The target is an ABM domain-containing protein from Bacillales.

Target sequence: MIIIHAFLKVEPIHRNEFLEQAKKVTMPSQEEEGNISYQFFEDPEQPNEFVFIEKWKDQAAITYHEQTSHFKTFVSNVPGLLREPLHVELFEAAARQ

Starting nanobody, numbered sequentially along the chain: EVQLVESGGGVVQPGGSLRLSCAASGFTGTVFKSYWYRQAAGIERELIASIGFYGITEYADSVKGRFTISRDNSENTMYLQMNSLRAEDTGLYYCVKWYVFDEDSGELRDELHWGQGTLVTVSS

Co-folded model of the target and the binder:
């Protein structure tokens, strides 16, 4: 299992467009066979600072995700809405049950 | 338009190291995935390393453990650190970037852009 945290600091003037784009990418990503979970959250103490928390089966699942139209749409529209380049963290992990 | 310029190639002895750089100019879209290819004389271009949007790296078996792809998104620059170089690593090294553009029509367009290459010679 691979975990991705993608941190996005959104320009306040672009908040509504960002939320629209974030919602647009979420459901199709959740429907991918290789997706375990895909959600985004906002920091309640830092308005317009968001994180996507993504769980994928393996690296091949992420490679497939990167080729989808919903991912390409997100990547083409969202970087221009940010105050700084997005920051990504990756972890290889196993769930404890 | 997008122009990719590689640098850092040269002549090195076996076991040596080089660091290649790829600078992009004329940016008009978002970089989706970045690659290093190499081409030895008489051989087809070989994908040797890639780095995806999320920063996930992939390597050809022939370079795994010796080469490291990295990038600096704030400087629009990609790197290839090449260690423990071998004669078989001799070739022309290309920077390749997969761009995605948002058209005003609402349609997406993607394009692969290639640099002109930088020559690496590992002299035995």
């Amino acid at each position: 299992m691979i975990i991705i945290h993608a941190f996005l600091k959104v320009e306040p003037i672009h908040r509504n467009e960002f939320l629209e784009q974030a919602k647009k990418v979420t459901m199709p990503s959740q429907e991918e066979e290789g997706n375990i979970s895909y959600q985004f959250f906002e920091d309640p103490e830092q308005p317009n600072e968001f994180v996507f928390i993504e769980k994928w089966k393996d690296q091949a699942a992420i490679t497939y995700h990167e080729q989808t139209s919903h991912f390409k749409t997100f990547v083409s529209n969202v970087p221009g809405l940010l105050r700084e380049p997005l920051h990504v963290e990756l972890f290889e992990a196993a769930a404890r049950q | 338009e997008v122009q990719l310029v590689e640098s850092g190639g040269g002549v090195v002895q076996p076991g040596g190291s080089l660091r290649l750089s790829c600078a992009a100019s004329g940016f008009t879209g978002t970089v989706f995935k970045s690659y290093w290819y190499r081409q030895a004389a008489g051989i087809e271009r070989e994908l040797i390393a890639s780095i995806g949007f999320y920063g996930i790296t992939e390597y050809a078996d022939s370079v795994k453990g010796r080469f490291t792809i990295s990038r600096d998104n704030s400087e629009n620059t990609m790197y290839l650190q090449m260690n423990s170089l071998r004669a078989e690593d001799t070739g022309l090294y290309y920077c390749v970037k997969w761009y995605v553009f948002d058209e005003d029509s609402g349609e997406l367009r993607d394009e692969l852009h290639w640099g002109q290459g930088t020559l690496v010679t590992v002299s035995s």

All structures and outcomes described here are computed rather than measured, and real binding may differ.

The first trial mutates phenylalanine 53 to threonine in the binder's CDR2. Phe53 rests against target Phe71, Val75 and Leu86, and its backbone hydrogen-bonds to Glu66. Given this mutation, the variant is expected to bind less well than the parent sequence, meaning the best design so far. No reliable pose emerges, but a small polar side chain probably cannot cover this hydrophobic patch.

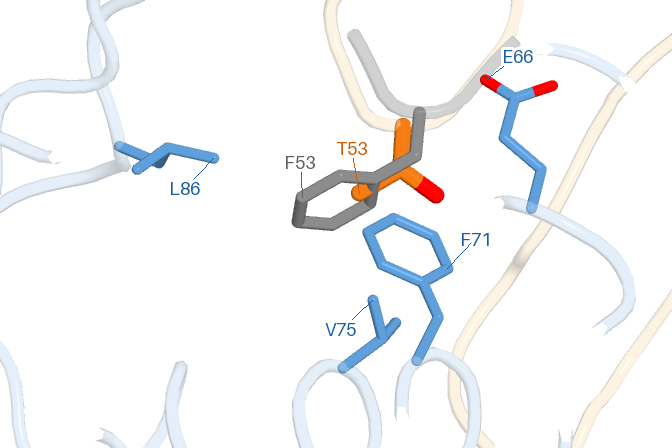
Phenylalanine 53 to threonine, with the old side chain gray, the new one orange, and target Glu66, Phe71, Val75 and Leu86 blue. The close-ups each come from a single predicted structure, whose polar contacts are dashed; the text counts only contacts that most of the models share.

The second trial changes aspartate 102 to phenylalanine in CDR3, where Asp102 only grazes target Asn77. If this mutation is made, predicted binding stays about level. The ring lies against target Ser76 and Asn77, but the added contact brings no evident benefit, and Asp102 is kept.

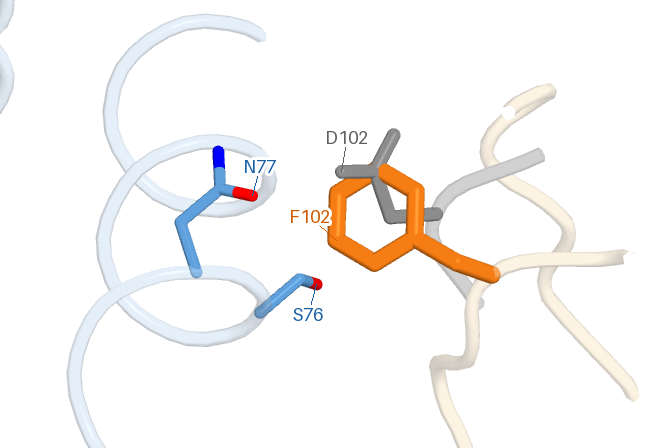
Aspartate 102 to phenylalanine, beside target Ser76 and Asn77.

The third trial combines glycine 52 to arginine with tyrosine 54 to isoleucine in CDR2. Gly52 brushes target Glu66. Tyr54 sits among target Ile4, Glu54, Ile62, His65, Glu66, Phe71 and Val88, hydrogen-bonding to Glu54 and His65. The pair is predicted to make a looser binder and is dropped. The complex cannot be modelled with confidence; crowding by arginine, loss of the tyrosine's contacts, or both could be responsible.

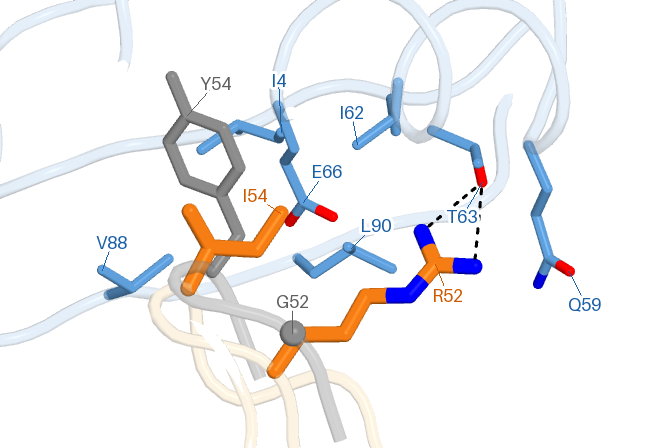
Glycine 52 to arginine and tyrosine 54 to isoleucine, near target Ile4, Ile62, Glu66 and Val88.

In CDR3, the fourth trial mutates aspartate 110 to proline. Asp110 forms a salt bridge with target Lys72. The computed result is a regression from the parent sequence, which stands. The binder's placement is uncertain, though losing the charge pair is a plausible cause.

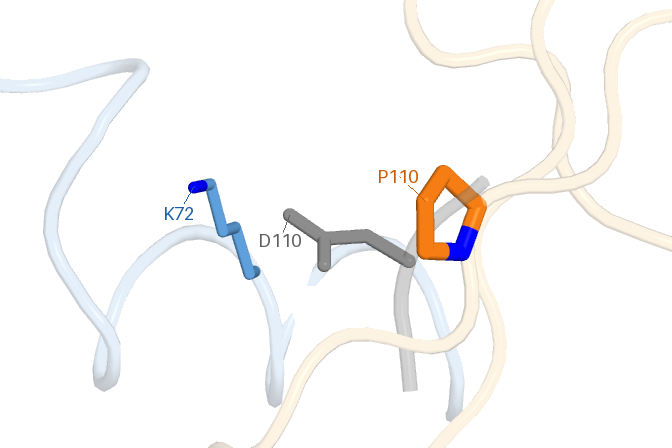
Aspartate 110 to proline, with target Lys72.

The fifth trial pairs phenylalanine 32 to proline, in CDR1, with tyrosine 54 to glutamine. Phe32 contacts target Glu66, Phe71, Lys72 and Val75, while Tyr54 occupies its pocket between helix and strand residues. The predicted effect on binding is strongly negative, and neither mutation is kept. There is no dependable structure to inspect. Removing both rings probably sacrifices much buried surface, but their contributions cannot be separated.

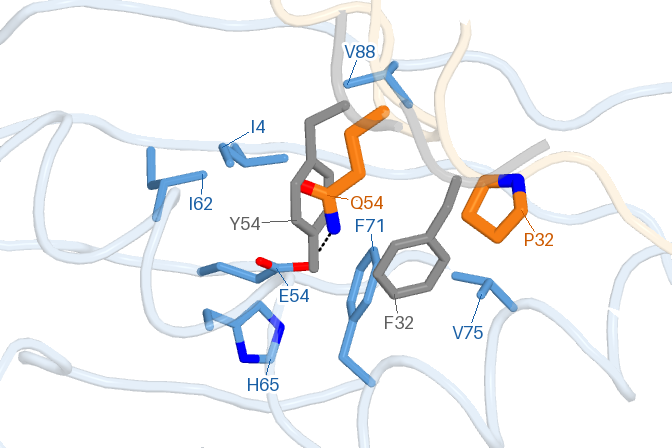
Phenylalanine 32 to proline and tyrosine 54 to glutamine, near target Glu54, His65, Phe71 and Val75.

The sixth trial changes threonine 30 to methionine in CDR1. Thr30 touches target Val75 and hydrogen-bonds to its backbone. The modelled effect on binding is detrimental, so threonine stays. Although the new pose is unresolved, methionine lacks a hydroxyl and presumably forfeits that bond.

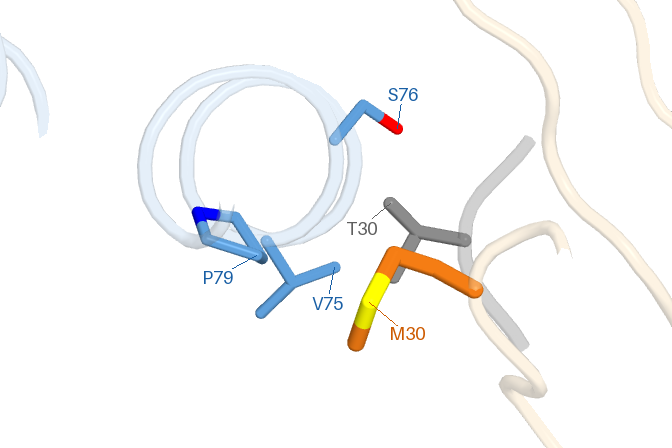
Threonine 30 to methionine, beside target Val75, Ser76 and Pro79.

The seventh trial mutates tryptophan 98 to glutamate in CDR3, where the indole leans on target Gln67 and Lys72. With this mutation, the variant is expected to surpass the parent sequence in binding, and it takes over that role. Glu98 scarcely reaches Lys72, but binder Thr30 now meets target Pro79, and binder Asp102 contacts and hydrogen-bonds to target Asn77. Removing the bulky ring may let the loops settle closer, and a negative charge may suit the nearby lysine.

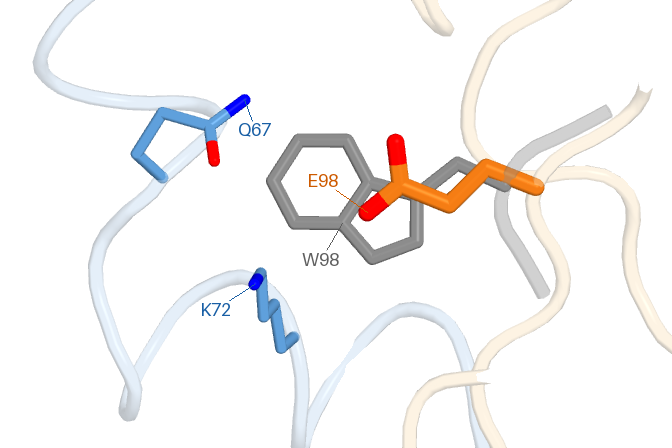
Tryptophan 98 to glutamate, with target Gln67 and Lys72.

With Glu98 in place, the eighth trial changes phenylalanine 53 to glycine, at the patch formed by target Phe71, Val75 and Leu86. When this mutation is made, predicted binding falls sharply, and Phe53 is retained. The backbone hydrogen bond to target Glu66 survives, but the ring's packing disappears. Contacts gained elsewhere, including a salt bridge from binder Lys33 to Glu66, apparently cannot replace that hydrophobic burial.

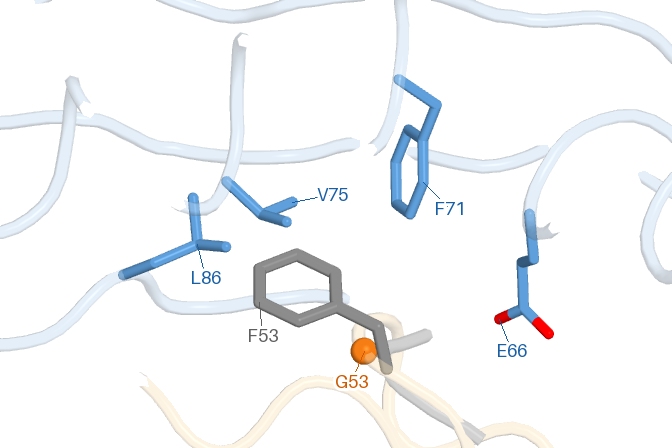
Phenylalanine 53 to glycine, with target Glu66, Phe71, Val75 and Leu86.

The ninth trial mutates valine 100 to threonine in CDR3, where Val100 lies against target Lys72 and Ser76. The binder is predicted to be neither appreciably tighter nor looser, and valine stays. Threonine only skims both residues, and binder Thr30 loses target Pro79, suggesting that these contacts can slacken at little cost.

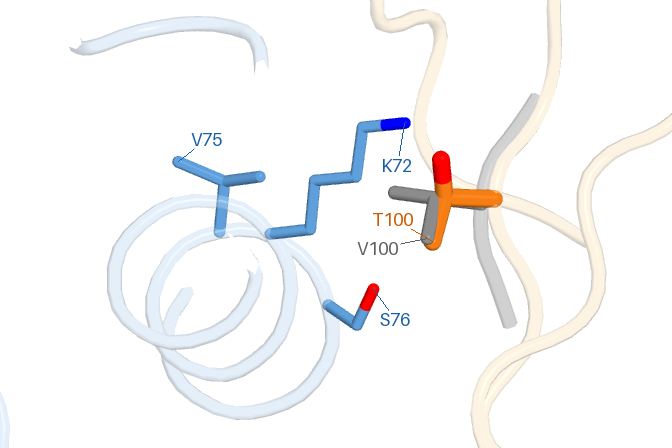
Valine 100 to threonine, beside target Lys72, Val75 and Ser76.

The tenth trial changes tyrosine 54 to glycine. In the parent sequence, Tyr54 fills its pocket and hydrogen-bonds to target Glu54, His65 and, through its backbone, Glu66. The prediction is a large regression, and the mutation is discarded. Glycine makes only glancing contact with target Val88, while binder Ile56 shifts from target Gln59 and Ile62 to Val88. The tyrosine therefore seems both to fill the pocket and to position its loop.

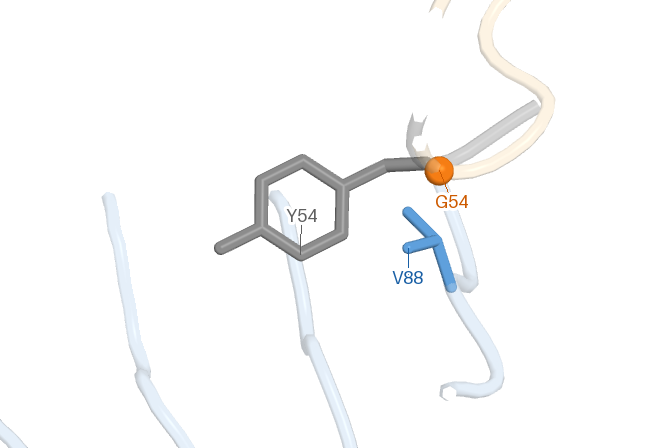
Tyrosine 54 to glycine near target Val88, with the old binder overlaid on the new pose.

The eleventh trial mutates aspartate 102 to asparagine. Asp102 currently rests on target Asn77 and hydrogen-bonds to it. The expected effect on binding is roughly neutral, leaving the parent sequence unchanged. Asparagine preserves the hydrogen bond with less packing, so the negative charge appears dispensable here.

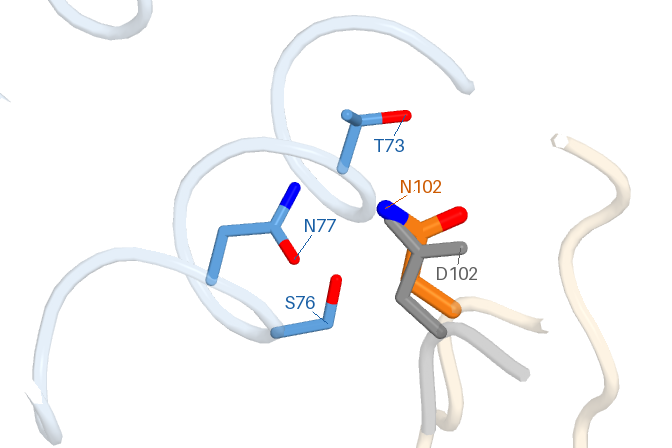
Aspartate 102 to asparagine, with target Thr73, Ser76 and Asn77.

The twelfth trial changes tyrosine 54 to tryptophan, in the pocket where target Glu54 and His65 provide polar partners. The computed effect on binding is unfavorable, and tyrosine remains. Tryptophan reaches the hydrophobic target residues Ile4, Ala6, Phe71, Leu86 and Val88 but makes none of the former hydrogen bonds. Aromatic bulk alone seems insufficient for this partly polar pocket.

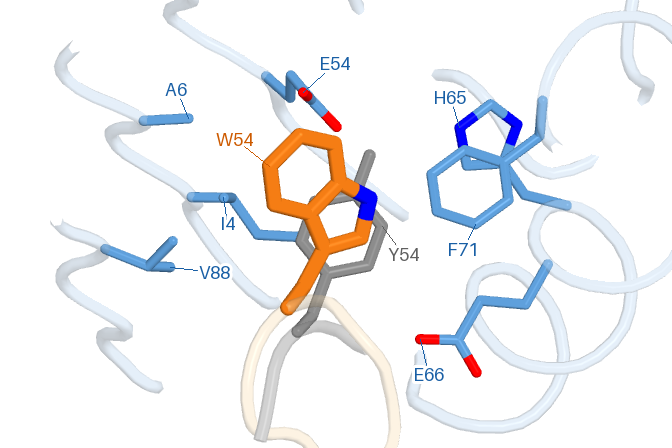
Tyrosine 54 to tryptophan, among target Ile4, Ala6, Glu54, His65, Phe71 and Val88.

The thirteenth trial mutates glycine 52 to serine, where Gly52 has only marginal contact with target Glu66. Given this mutation, the variant is expected to bind better than the parent sequence, and it is carried forward. Ser52 hydrogen-bonds to Glu66, although binder Ile56 loses target Leu90. Serine is probably small enough to offer the carboxylate a partner without crowding the loop.

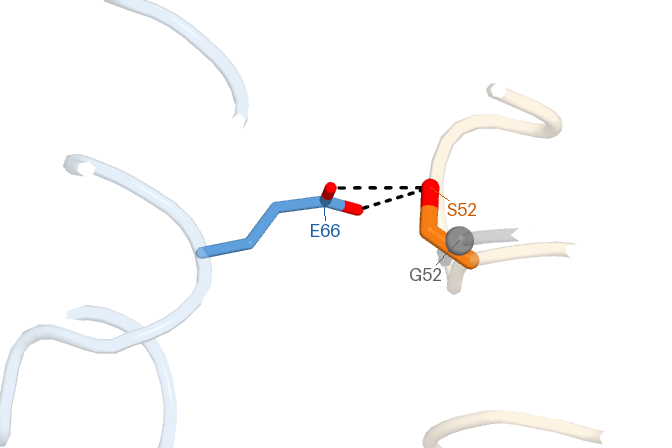
Glycine 52 to serine, beside target Glu66.

The fourteenth trial changes phenylalanine 53 to asparagine, where the ring still covers target Phe71, Val75 and Leu86. If this mutation is made, modelled binding goes down, so it is not kept. Asparagine retains the backbone bond to target Glu66 and contact with Phe71, but loses Val75 and Leu86. As with threonine and glycine, poor coverage of the hydrophobic patch is the likely cause.

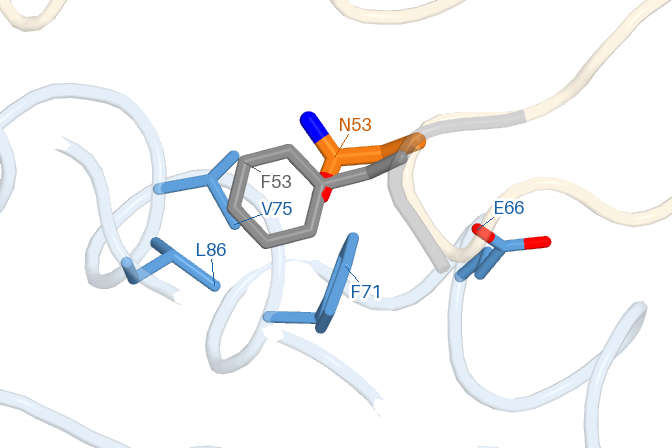
Phenylalanine 53 to asparagine, with target Glu66, Phe71, Val75 and Leu86.

The fifteenth trial combines phenylalanine 32 to isoleucine with aspartate 102 to phenylalanine. Phe32 touches target Glu66, Phe71 and Lys72, and Asp102 hydrogen-bonds to target Asn77. Together the mutations are predicted to make a tighter binder, which becomes the parent sequence. Ile32 contacts only Lys72, Phe102 spreads across target Thr73, Ser76 and Asn77, and binder Tyr54 loses its hydrogen bond to target His65. Broader packing along the helix may outweigh the losses. However, Phe102 alone is neutral in the starting design and Ile32 is untested alone, so neither can take sole credit.

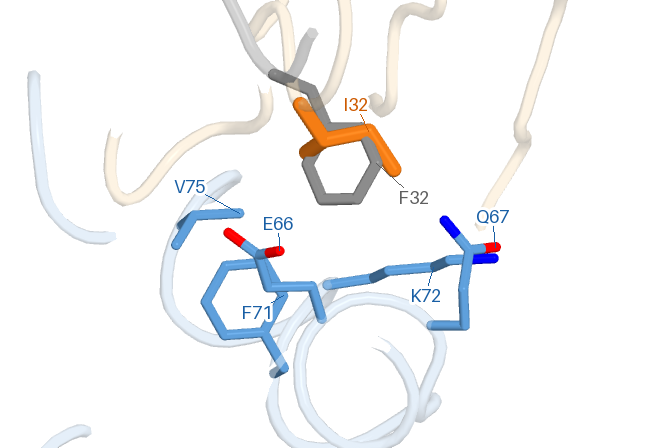
Phenylalanine 32 to isoleucine, near target Glu66, Phe71, Lys72 and Val75.

The sixteenth trial mutates glutamate 58 to leucine in CDR2, where Glu58 hydrogen-bonds to target Gln59. The computed result is essentially no change from the parent sequence, which is retained. Leucine hardly reaches Gln59, suggesting that this hydrogen bond contributes little.

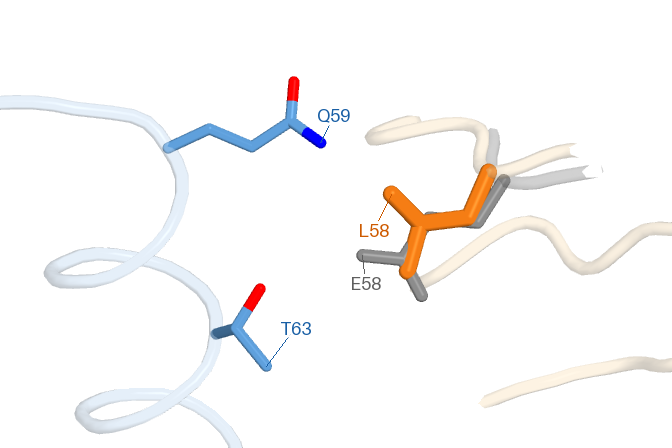
Glutamate 58 to leucine, with target Gln59 and Thr63.

The seventeenth trial changes aspartate 110 to tryptophan, at the salt bridge with target Lys72. The predicted effect on binding is negative, and aspartate stays. Tryptophan finds no consistent contact with the target. Together with the proline variant, this suggests that the charge pair matters.

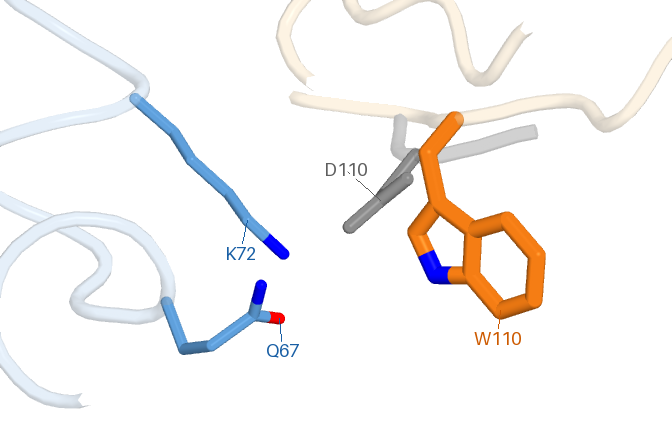
Aspartate 110 to tryptophan, with target Gln67 and Lys72.

The eighteenth trial pairs isoleucine 32 to tyrosine with phenylalanine 53 to tyrosine. Ile32 touches target Lys72, and Phe53 covers target Phe71, Val75 and Leu86. The modelled effect on binding is severely detrimental, and both are discarded. Tyr32 contacts target Glu66, Phe71 and Lys72 and hydrogen-bonds to the Glu66 backbone, while Tyr53 loses Leu86. Burying a hydroxyl at either site may be costly, but the contacts do not explain so large a decline.

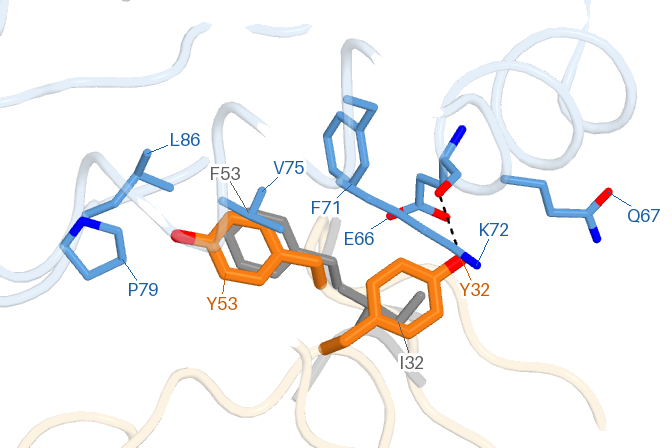
Isoleucine 32 to tyrosine and phenylalanine 53 to tyrosine, near target Glu66, Phe71, Lys72, Val75 and Leu86.

The best design overall comes from the fifteenth trial and is predicted to bind far better than the start. It carries phenylalanine 32 to isoleucine, glycine 52 to serine, tryptophan 98 to glutamate and aspartate 102 to phenylalanine.

Final sequence: EVQLVESGGGVVQPGGSLRLSCAASGFTGTVIKSYWYRQAAGIERELIASISFYGITEYADSVKGRFTISRDNSENTMYLQMNSLRAEDTGLYYCVKEYVFFEDSGELRDELHWGQGTLVTVSS

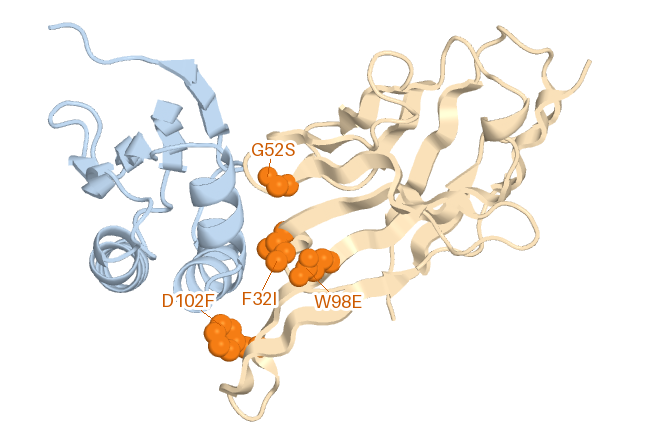
The whole final complex, with the target pale blue, the binder pale orange, and side chains that differ from the start as orange spheres.

The predictions favor an interface anchored by CDR2. Binder position 53 wants phenylalanine over target Phe71, Val75 and Leu86, and position 54 wants tyrosine, which combines pocket filling with a hydrogen bond to target Glu54. Beside them, a small serine at position 52 suits target Glu66. Support comes from binder Thr30, bonded to the backbone of target Val75, and binder Asp110, paired with target Lys72. Elsewhere on the binder, glutamate is preferred to tryptophan at 98, and Ile32 and Phe102 are favored together, while leucine at 58 and threonine at 100 make little difference. The predictions argue against smaller or more polar residues at 53, exchanging Tyr54 even for a larger ring, placing tyrosines at both 32 and 53, and giving up the hydroxyl at 30 or the negative charge at 110.